# A minibinder at the helical face of a VapC toxin

The surface this binder covers is formed by short helices and their adjoining loops, with acidic side chains scattered among leucines and alanines. It belongs to a VapC family toxin from a type II toxin-antitoxin system of Streptomycetaceae. All structures and effects on binding described here are computed judgments of a modelled interface, not measurements.

Target sequence: MLIVDTGPLVALLNRNDPDHQSCAELLESHNGELLVTPYVLTEACYLLAKYVSPDAEINLIEAAAAEDLIQVPTERHDLFRMAELM

Starting binder, 93 residues: SSPVEIVNELKRLVDRNQSLSTIRPALVALIRAIERLARESGDDDFTQLGQHLREALANLDRADDEESAAAVRRQVYKAAARTRIALVQFESQ

Predicted starting complex, target first:
Amino acid sequence: MLIVDTGPLVALLNRNDPDHQSCAELLESHNGELLVTPYVLTEACYLLAKYVSPDAEINLIEAAAAEDLIQVPTERHDLFRMAELM
Amino acid sequence: SSPVEIVNELKRLVDRNQSLSTIRPALVALIRAIERLARESGDDDFTQLGQHLREALANLDRADDEESAAAVRRQVYKAAARTRIALVQFESQ
């Protein structure tokens, strides 16, 4: 239902981001799973490694592997199908 | 059990479609562990997570049909997932 974009995902994984807490609360107010596309995941990993730390990148990868974030396809028609399945 | 182990158990119970009554003890255990961490660490993430976990528990106790039970299961899974992310962040400090 909620597909998380790169900006909020980076803020969630960076405790020093001034928007960290507000982003975390916004995502928690959603009543469903947190979905990420492979593109967003790759972009967020890059930004975390570059601007935050290798540990933050690892944390994101581990969250995806543990299915704390659910990977879904990015295509337009797949977005409509994801909404139907939710 | 460690807080991460409780999270993993809770996620497994939801994934295996266990009853809300089976899920409840694990959810209560996680709440207690996270509230302890909030007190000991002073970390705002754990304070906020504790509040969200208690909201999930309240909804679990109010669920009275299949639609509300399904919604609670999704809520519990997401709260556990977010809790895991926070625990890993805390441990990597």
């Amino acid at each position: 239902m909620l597909i998380v974009d790169t900006g909020p995902l980076v803020a969630l994984l960076n405790r020093n981001d001034p928007d960290h807490q507000s982003c975390a609360e916004l995502l928690e107010s959603h009543n469903g799973e947190l979905l990420v596309t492979p593109y967003v995941l790759t972009e967020a990993c890059y930004l975390l490694a570059k601007y935050v730390s290798p540990d933050a990148e690892i944390n994101l990868i581990e969250a995806a592997a543990a299915e704390d974030l659910i990977q879904v396809p990015t295509e337009r028609h797949d977005l409509f199908r994801m909404a139907e399945l939710m | 059990s460690s807080p991460v182990e409780i999270v993993n158990e809770l996620k497994r119970l939801v994934d295996r479609n266990q009853s809300l009554s089976t899920i409840r003890p694990a959810l209560v255990a996680l709440i207690r562990a996270i509230e302890r961490l909030a007190r000991e660490s002073g970390d705002d993430d754990f304070t906020q997570l504790g509040q969200h976990l208690r909201e999930a528990l309240a909804n679990l106790d109010r669920a009275d049909d299949e639609e509300s039970a399904a919604a609670v299961r999704r809520q519990v899974y997401k709260a556990a997932a977010r809790t895991r992310i926070a625990l890993v962040q805390f441990e990597s400090q």

The binder's helix 3 lies along target H20, Q21, E25 and E28. Helix 4 spans target L12, L34, N59 and D68, and helix 1 also reaches D68. Each mutant is compared with the reference, the best design so far, and replacements always refer to the binder.

## Helices 3 and 4 around target L12 and E28

L49N ranks about level with the starting design and is not kept. The leucine only grazes target E28, and the asparagine finds no lasting partner.

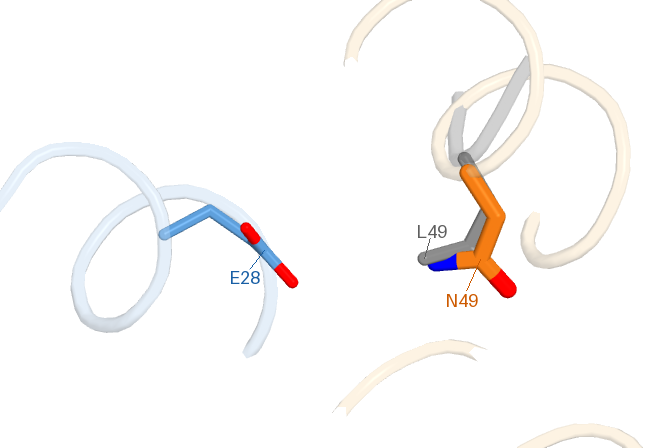
L49N near target E28, with the old side chain gray, the new one orange and the target blue. Only one of the repeated predictions is pictured each time, with dashes for its possible hydrogen bonds; the text goes by what most predictions agree on, which may be fewer bonds.

With Q89A, predicted affinity falls sharply. The glutamine, on helix 4, hydrogen-bonds to the backbone of target L12 and rests against R15. Alanine has no amide to make that bond, which may be why the mutant cannot be placed reliably on the target.

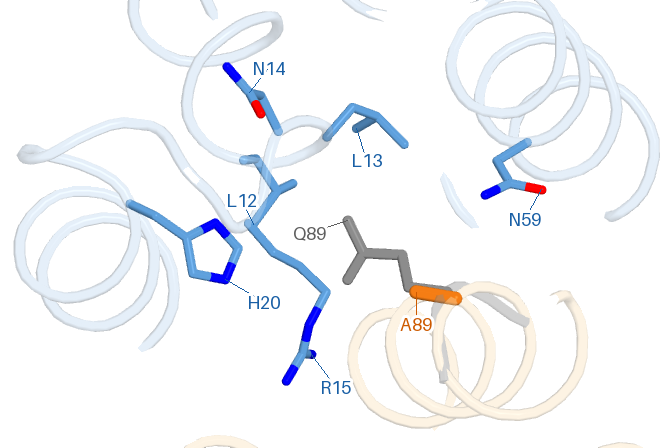
Q89A laid onto the earlier design's pose, near target L12, L13 and R15.

Q51R/R82F ranks far higher and becomes the reference. Binder R82 forms a salt bridge with target E28 and touches L12. Phenylalanine gives up the charge but lies against target L12, L27, E28 and L34, suggesting that this leucine-rich patch prefers a nonpolar ring. Neither residue at binder position 51 makes steady contact, although the pairing leaves its contribution open.

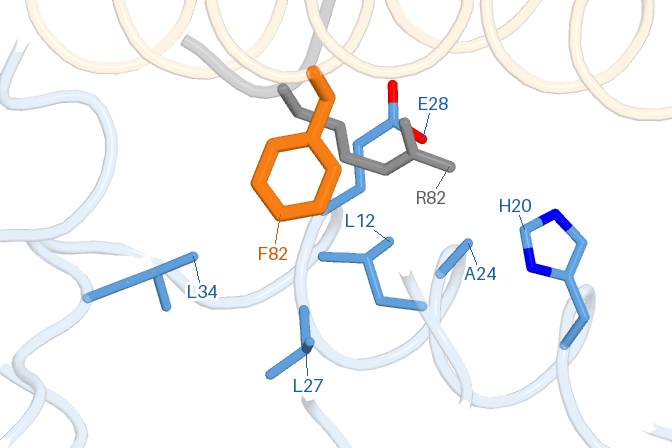
R82F among target L12, L27, E28 and L34.

## The polar rim

K11V/Q93E ranks far lower. At the binder's tip, E93 adds a salt bridge to target R15, while on helix 1, valine loses the lysine's bridge to target D68. The loss plausibly outweighs the gain.

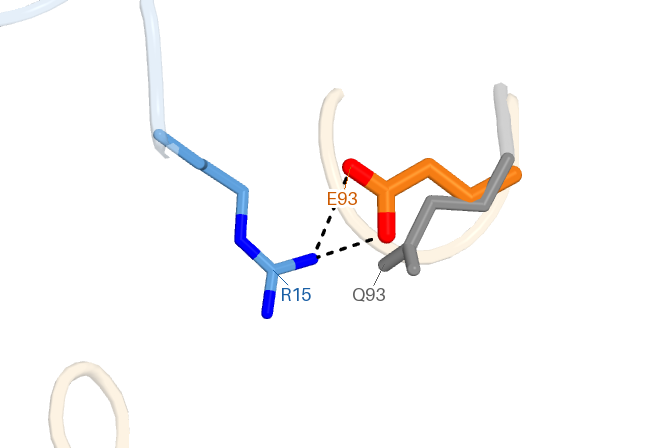
Q93E beside target R15.

Predicted affinity is much lower for D45N/Q48M. In the reference, binder D45 hydrogen-bonds to target H20, and binder Q48 to target Q21. The replacements remove a charge and a polar tip, but the mutant has no dependable pose to show which matters more.

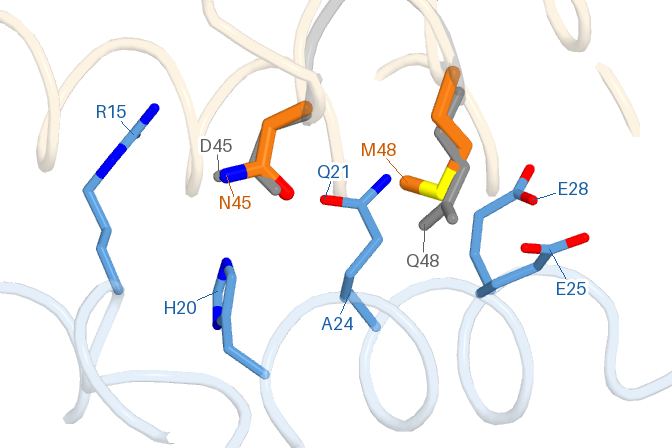
D45N/Q48M with target R15, H20, Q21 and E25.

R84H/V88Q also ranks far lower. Binder R84 forms salt bridges with target E62 and D68, whereas the shorter, mostly neutral histidine reaches only D68. Binder V88 sits against target N59, which glutamine merely brushes. Either change could be costly.

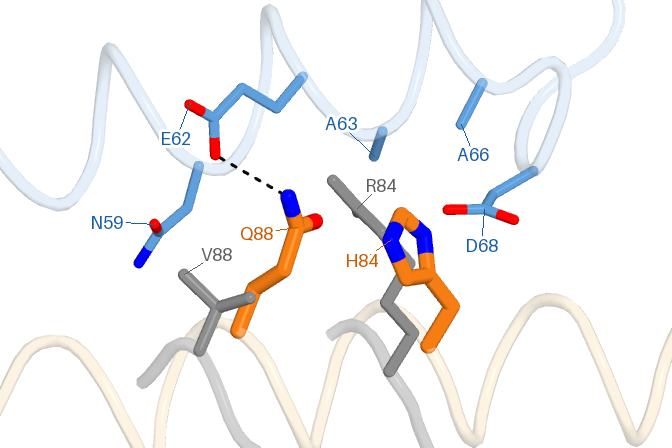
R84H/V88Q facing target N59, E62 and D68.

## Along helix 4

For K78T/Q89E, predicted affinity falls steeply. Binder K78 hydrogen-bonds to the target backbone at L27 and H30, as binder Q89 does at L12 and L13. Threonine is probably too short for this job, and glutamate cannot donate a hydrogen bond to a carbonyl. No convincing bound arrangement emerges.

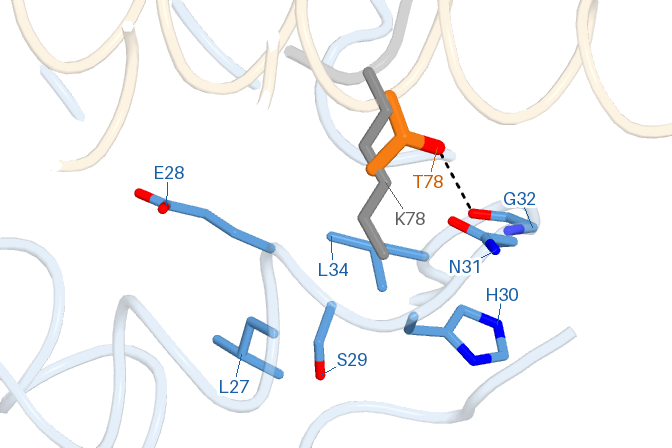
K78T near target L27, E28, H30 and L34.

K78Y/S92Y ranks well below the reference. Binder Y78 leans on target G32 and E33 without the lysine's backbone bonds, while position 92 touches target D55 before and after. The missing bonds are the likelier explanation for this large drop.

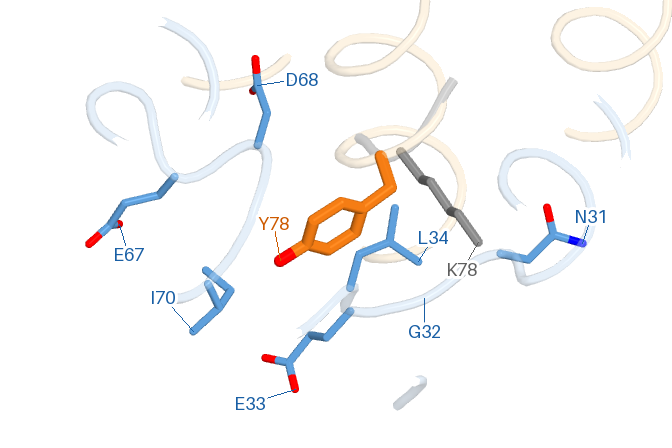
K78Y alongside target G32, E33 and L34.

## Helix 3 and the neighboring leucine patch

L49N, now in a binder carrying Q51R/R82F, ranks higher and is carried forward. Both side chains only skim target E28, so local contacts do not explain the gain. Elsewhere, binder D45 gains a salt bridge to target R15, F82 reaches target A24 and S92 bonds to target N59, though Q89 loses its bond to target L13. The same replacement can fare differently in a different background.

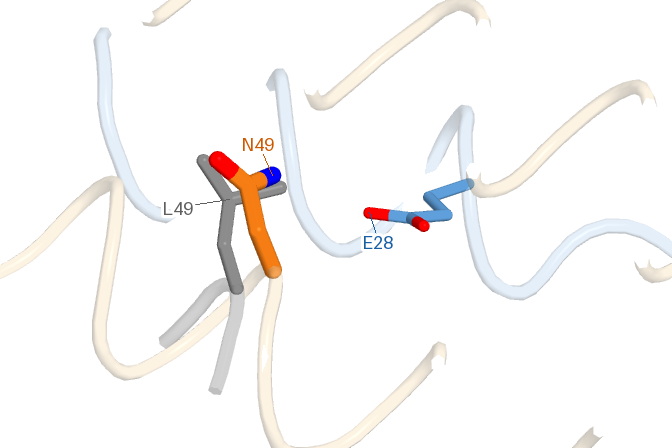
L49N next to target E28.

Predicted affinity falls with F82H/Q93E. Histidine retains contact with target L27, E28 and L34 but loses L12 and A24, and binder E93 again pairs with target R15. A smaller, more polar ring appears to suit the patch less well.

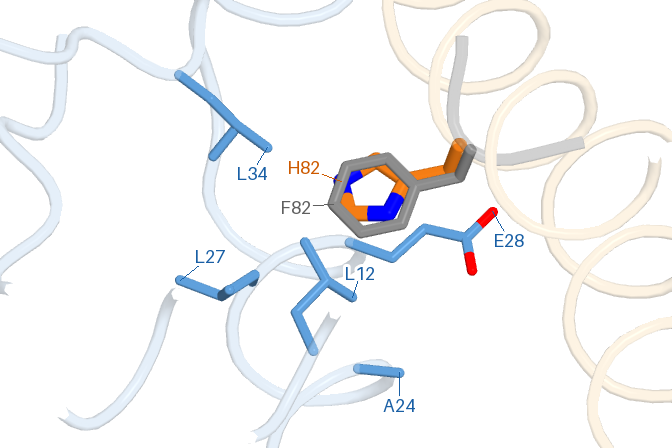
F82H with target L12, A24, L27, E28 and L34.

D45L/S92Y ranks far lower. Leucine still touches target H20, but cannot reproduce the aspartate's hydrogen bond to it or its salt bridge to target R15. Tyrosine loses the serine's bond to target N59. Added bulk seems a poor substitute for these polar links.

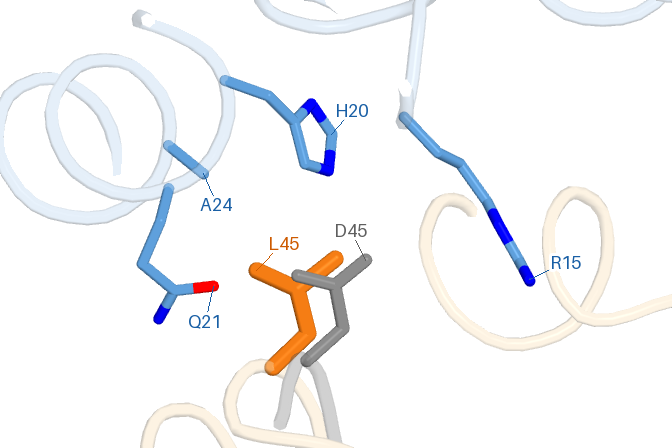
D45L near target R15, H20 and Q21.

D44A leaves predicted affinity essentially unchanged, and the reference stands. This position bonds to target Q21 through its backbone, which alanine does too.

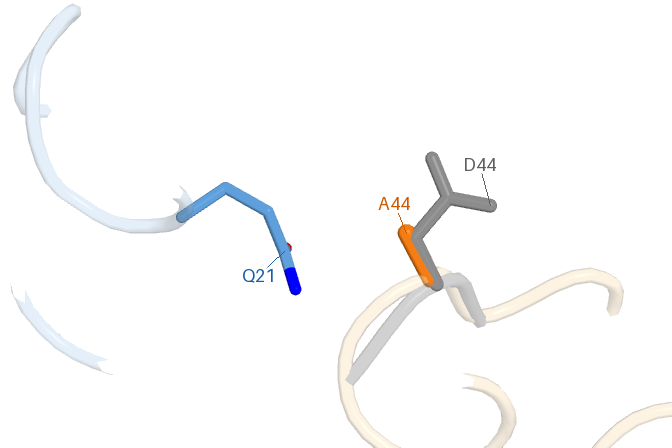
D44A beside target Q21.

## Around target D68

R84H/I85K brings a large fall in predicted affinity. Binder position 84 loses its salt bridge to target D68 and finds no other steady partner. Binder I85 lies against target A63 and D68, while lysine turns toward target L12 and L13, probably an unfavorable setting for a charge.

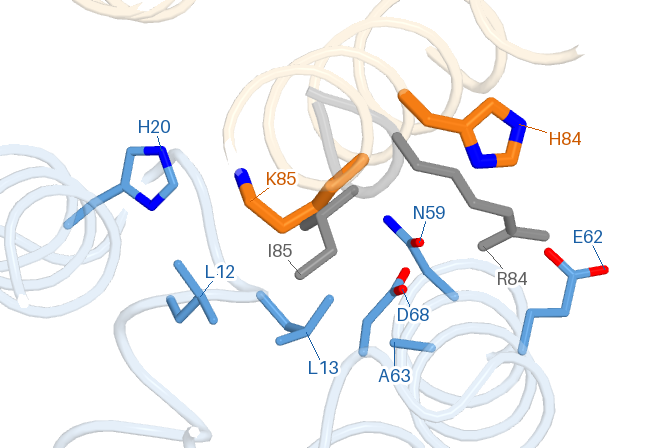
R84H/I85K among target L12, L13, A63 and D68.

K11E/R51Q ranks far lower. Binder K11 pairs with target D68 and bonds to the backbone of target A66; glutamate instead puts a negative charge near D68. Position 51 loses only a glancing contact with target E25, so the charge reversal is the stronger suspect.

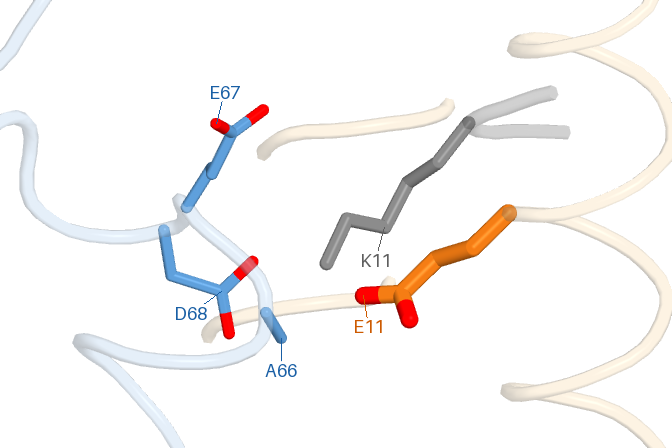
K11E facing target A66, E67 and D68.

Predicted affinity is also much lower with K11G/R51E. Glycine abandons the lysine's contacts with target A66 and D68, and binder E51 no longer brushes target E25. Valine, glutamate and glycine at binder position 11 all accompany large drops, suggesting that its positive charge matters, although none is tested alone.

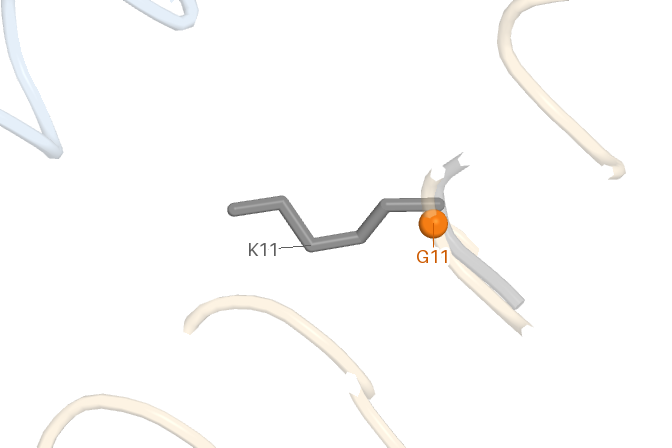
K11G, with the old binder laid onto the new pose.

## The target helices bearing E25 and N59

Predicted affinity rises with K11R/Q48R, which becomes the reference. Binder R11 preserves the salt bridge to target D68, though not the bond to A66. Binder R48 keeps the glutamine's contacts with target Q21 and E25, adding contact with A24 and a salt bridge to E28. A long, positive side chain seems well matched to this acidic helix, but either replacement may contribute.

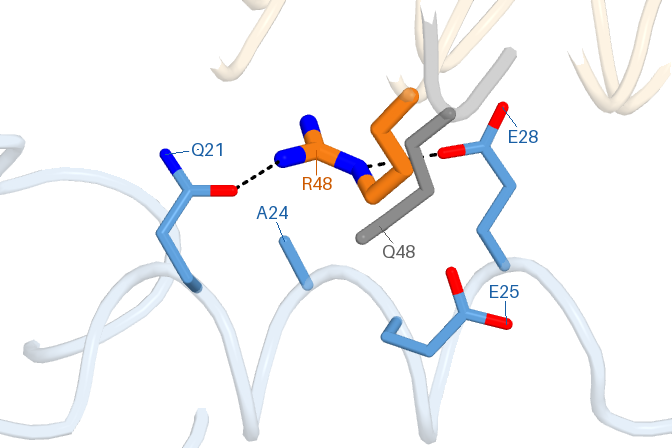
Q48R along target Q21, A24, E25 and E28.

D44Q/R48Y ranks far lower. Binder Q44 makes fuller contact with target Q21 than the aspartate does. Tyrosine lies on target E25 and E28 and bonds to the E25 backbone, but lacks the arginine's salt bridge and its bond to Q21. Binder R51 and H52 also lose their links to target E25, so the wider polar network may suffer.

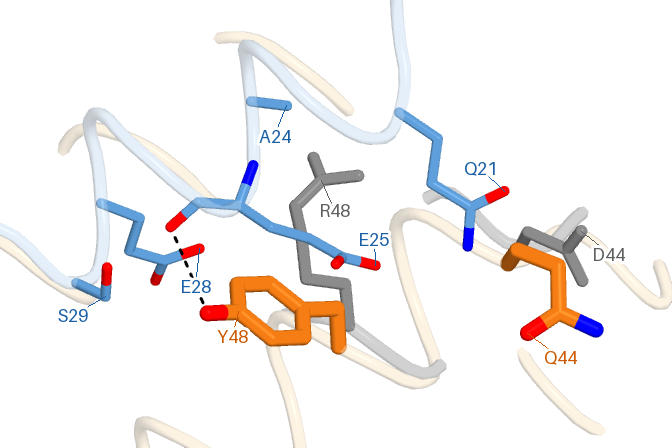
D44Q/R48Y with target Q21, E25 and E28.

A81G/V88A ranks higher, and both replacements are kept. Glycine has less contact with target D68 than alanine does, while position 88 stays against target N59. Binder R84 gains hydrogen bonds to the side chain and backbone of N59. Smaller neighbors may let helix 4 settle differently, although the contacts do not establish this.

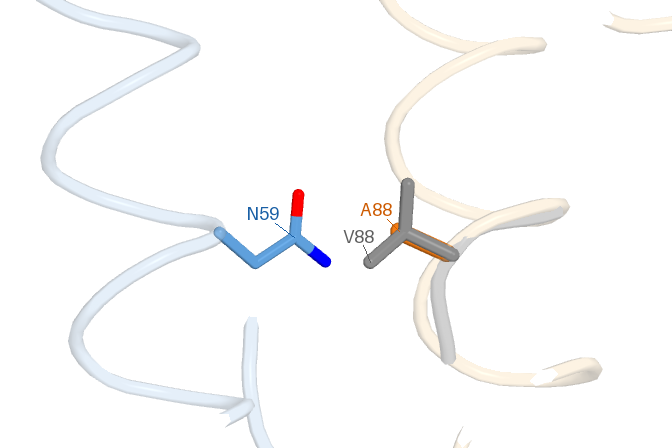
V88A beside target N59.

R51I/H52F ranks about the same and is not adopted. Isoleucine gives up a salt bridge to target E25. Phenylalanine trades the histidine's hydrogen bond to E25 for packing, while still touching target E28 and S29. Those polar links may be dispensable, or the ring may compensate for them.

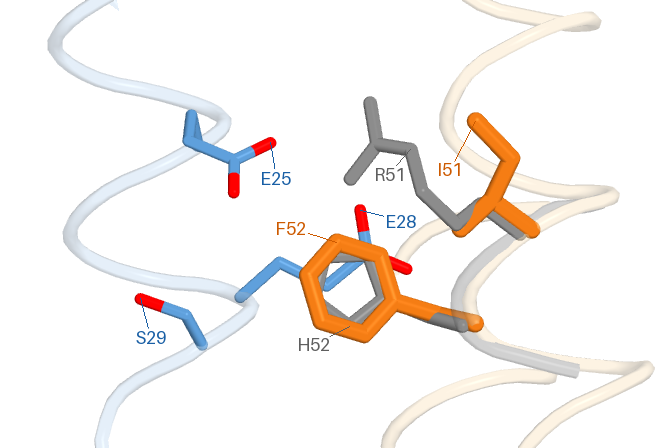
R51I/H52F near target E25, E28 and S29.

## The whole interface

The best design carries K11R/Q48R/L49N/Q51R/A81G/R82F/V88A. It ranks far higher than the start, and its interface is predicted with confidence.

Final sequence: SSPVEIVNELRRLVDRNQSLSTIRPALVALIRAIERLARESGDDDFTRNGRHLREALANLDRADDEESAAAVRRQVYKAAGFTRIALAQFESQ

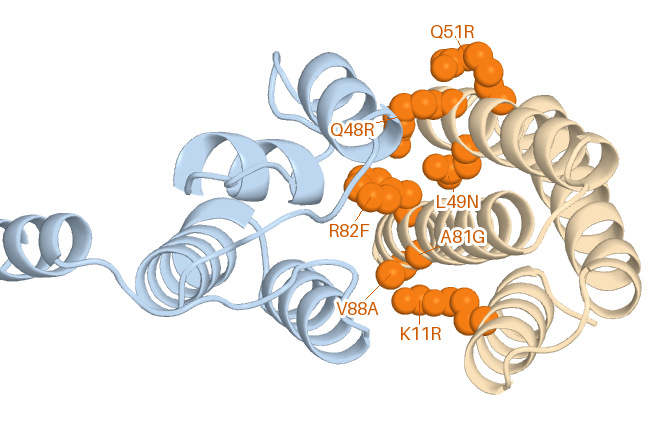
The final complex, with the target pale blue, the binder pale orange and side chains that differ from the start as orange spheres.

The predictions favor a nonpolar center ringed by complementary charges and hydrogen bonds, though most of the evidence comes from paired replacements. At the center, binder F82 covers the target's leucine patch and I85 rests on target A63. Around them, long positive side chains are favored at binder positions 11, 48 and 84, facing target D68, E28 and E62 respectively. Binder K78 and Q89 supply hydrogen-bond donors to the target backbone, and D45 suits the site by target R15 and H20. Small residues are favored together at binder positions 81 and 88, as is asparagine at 49 once Q51R/R82F is present.

The predictions argue against removing those donors or the aspartate, losing the positive charges at binder positions 11, 48 and 84, and putting polar side chains at 82 or 85.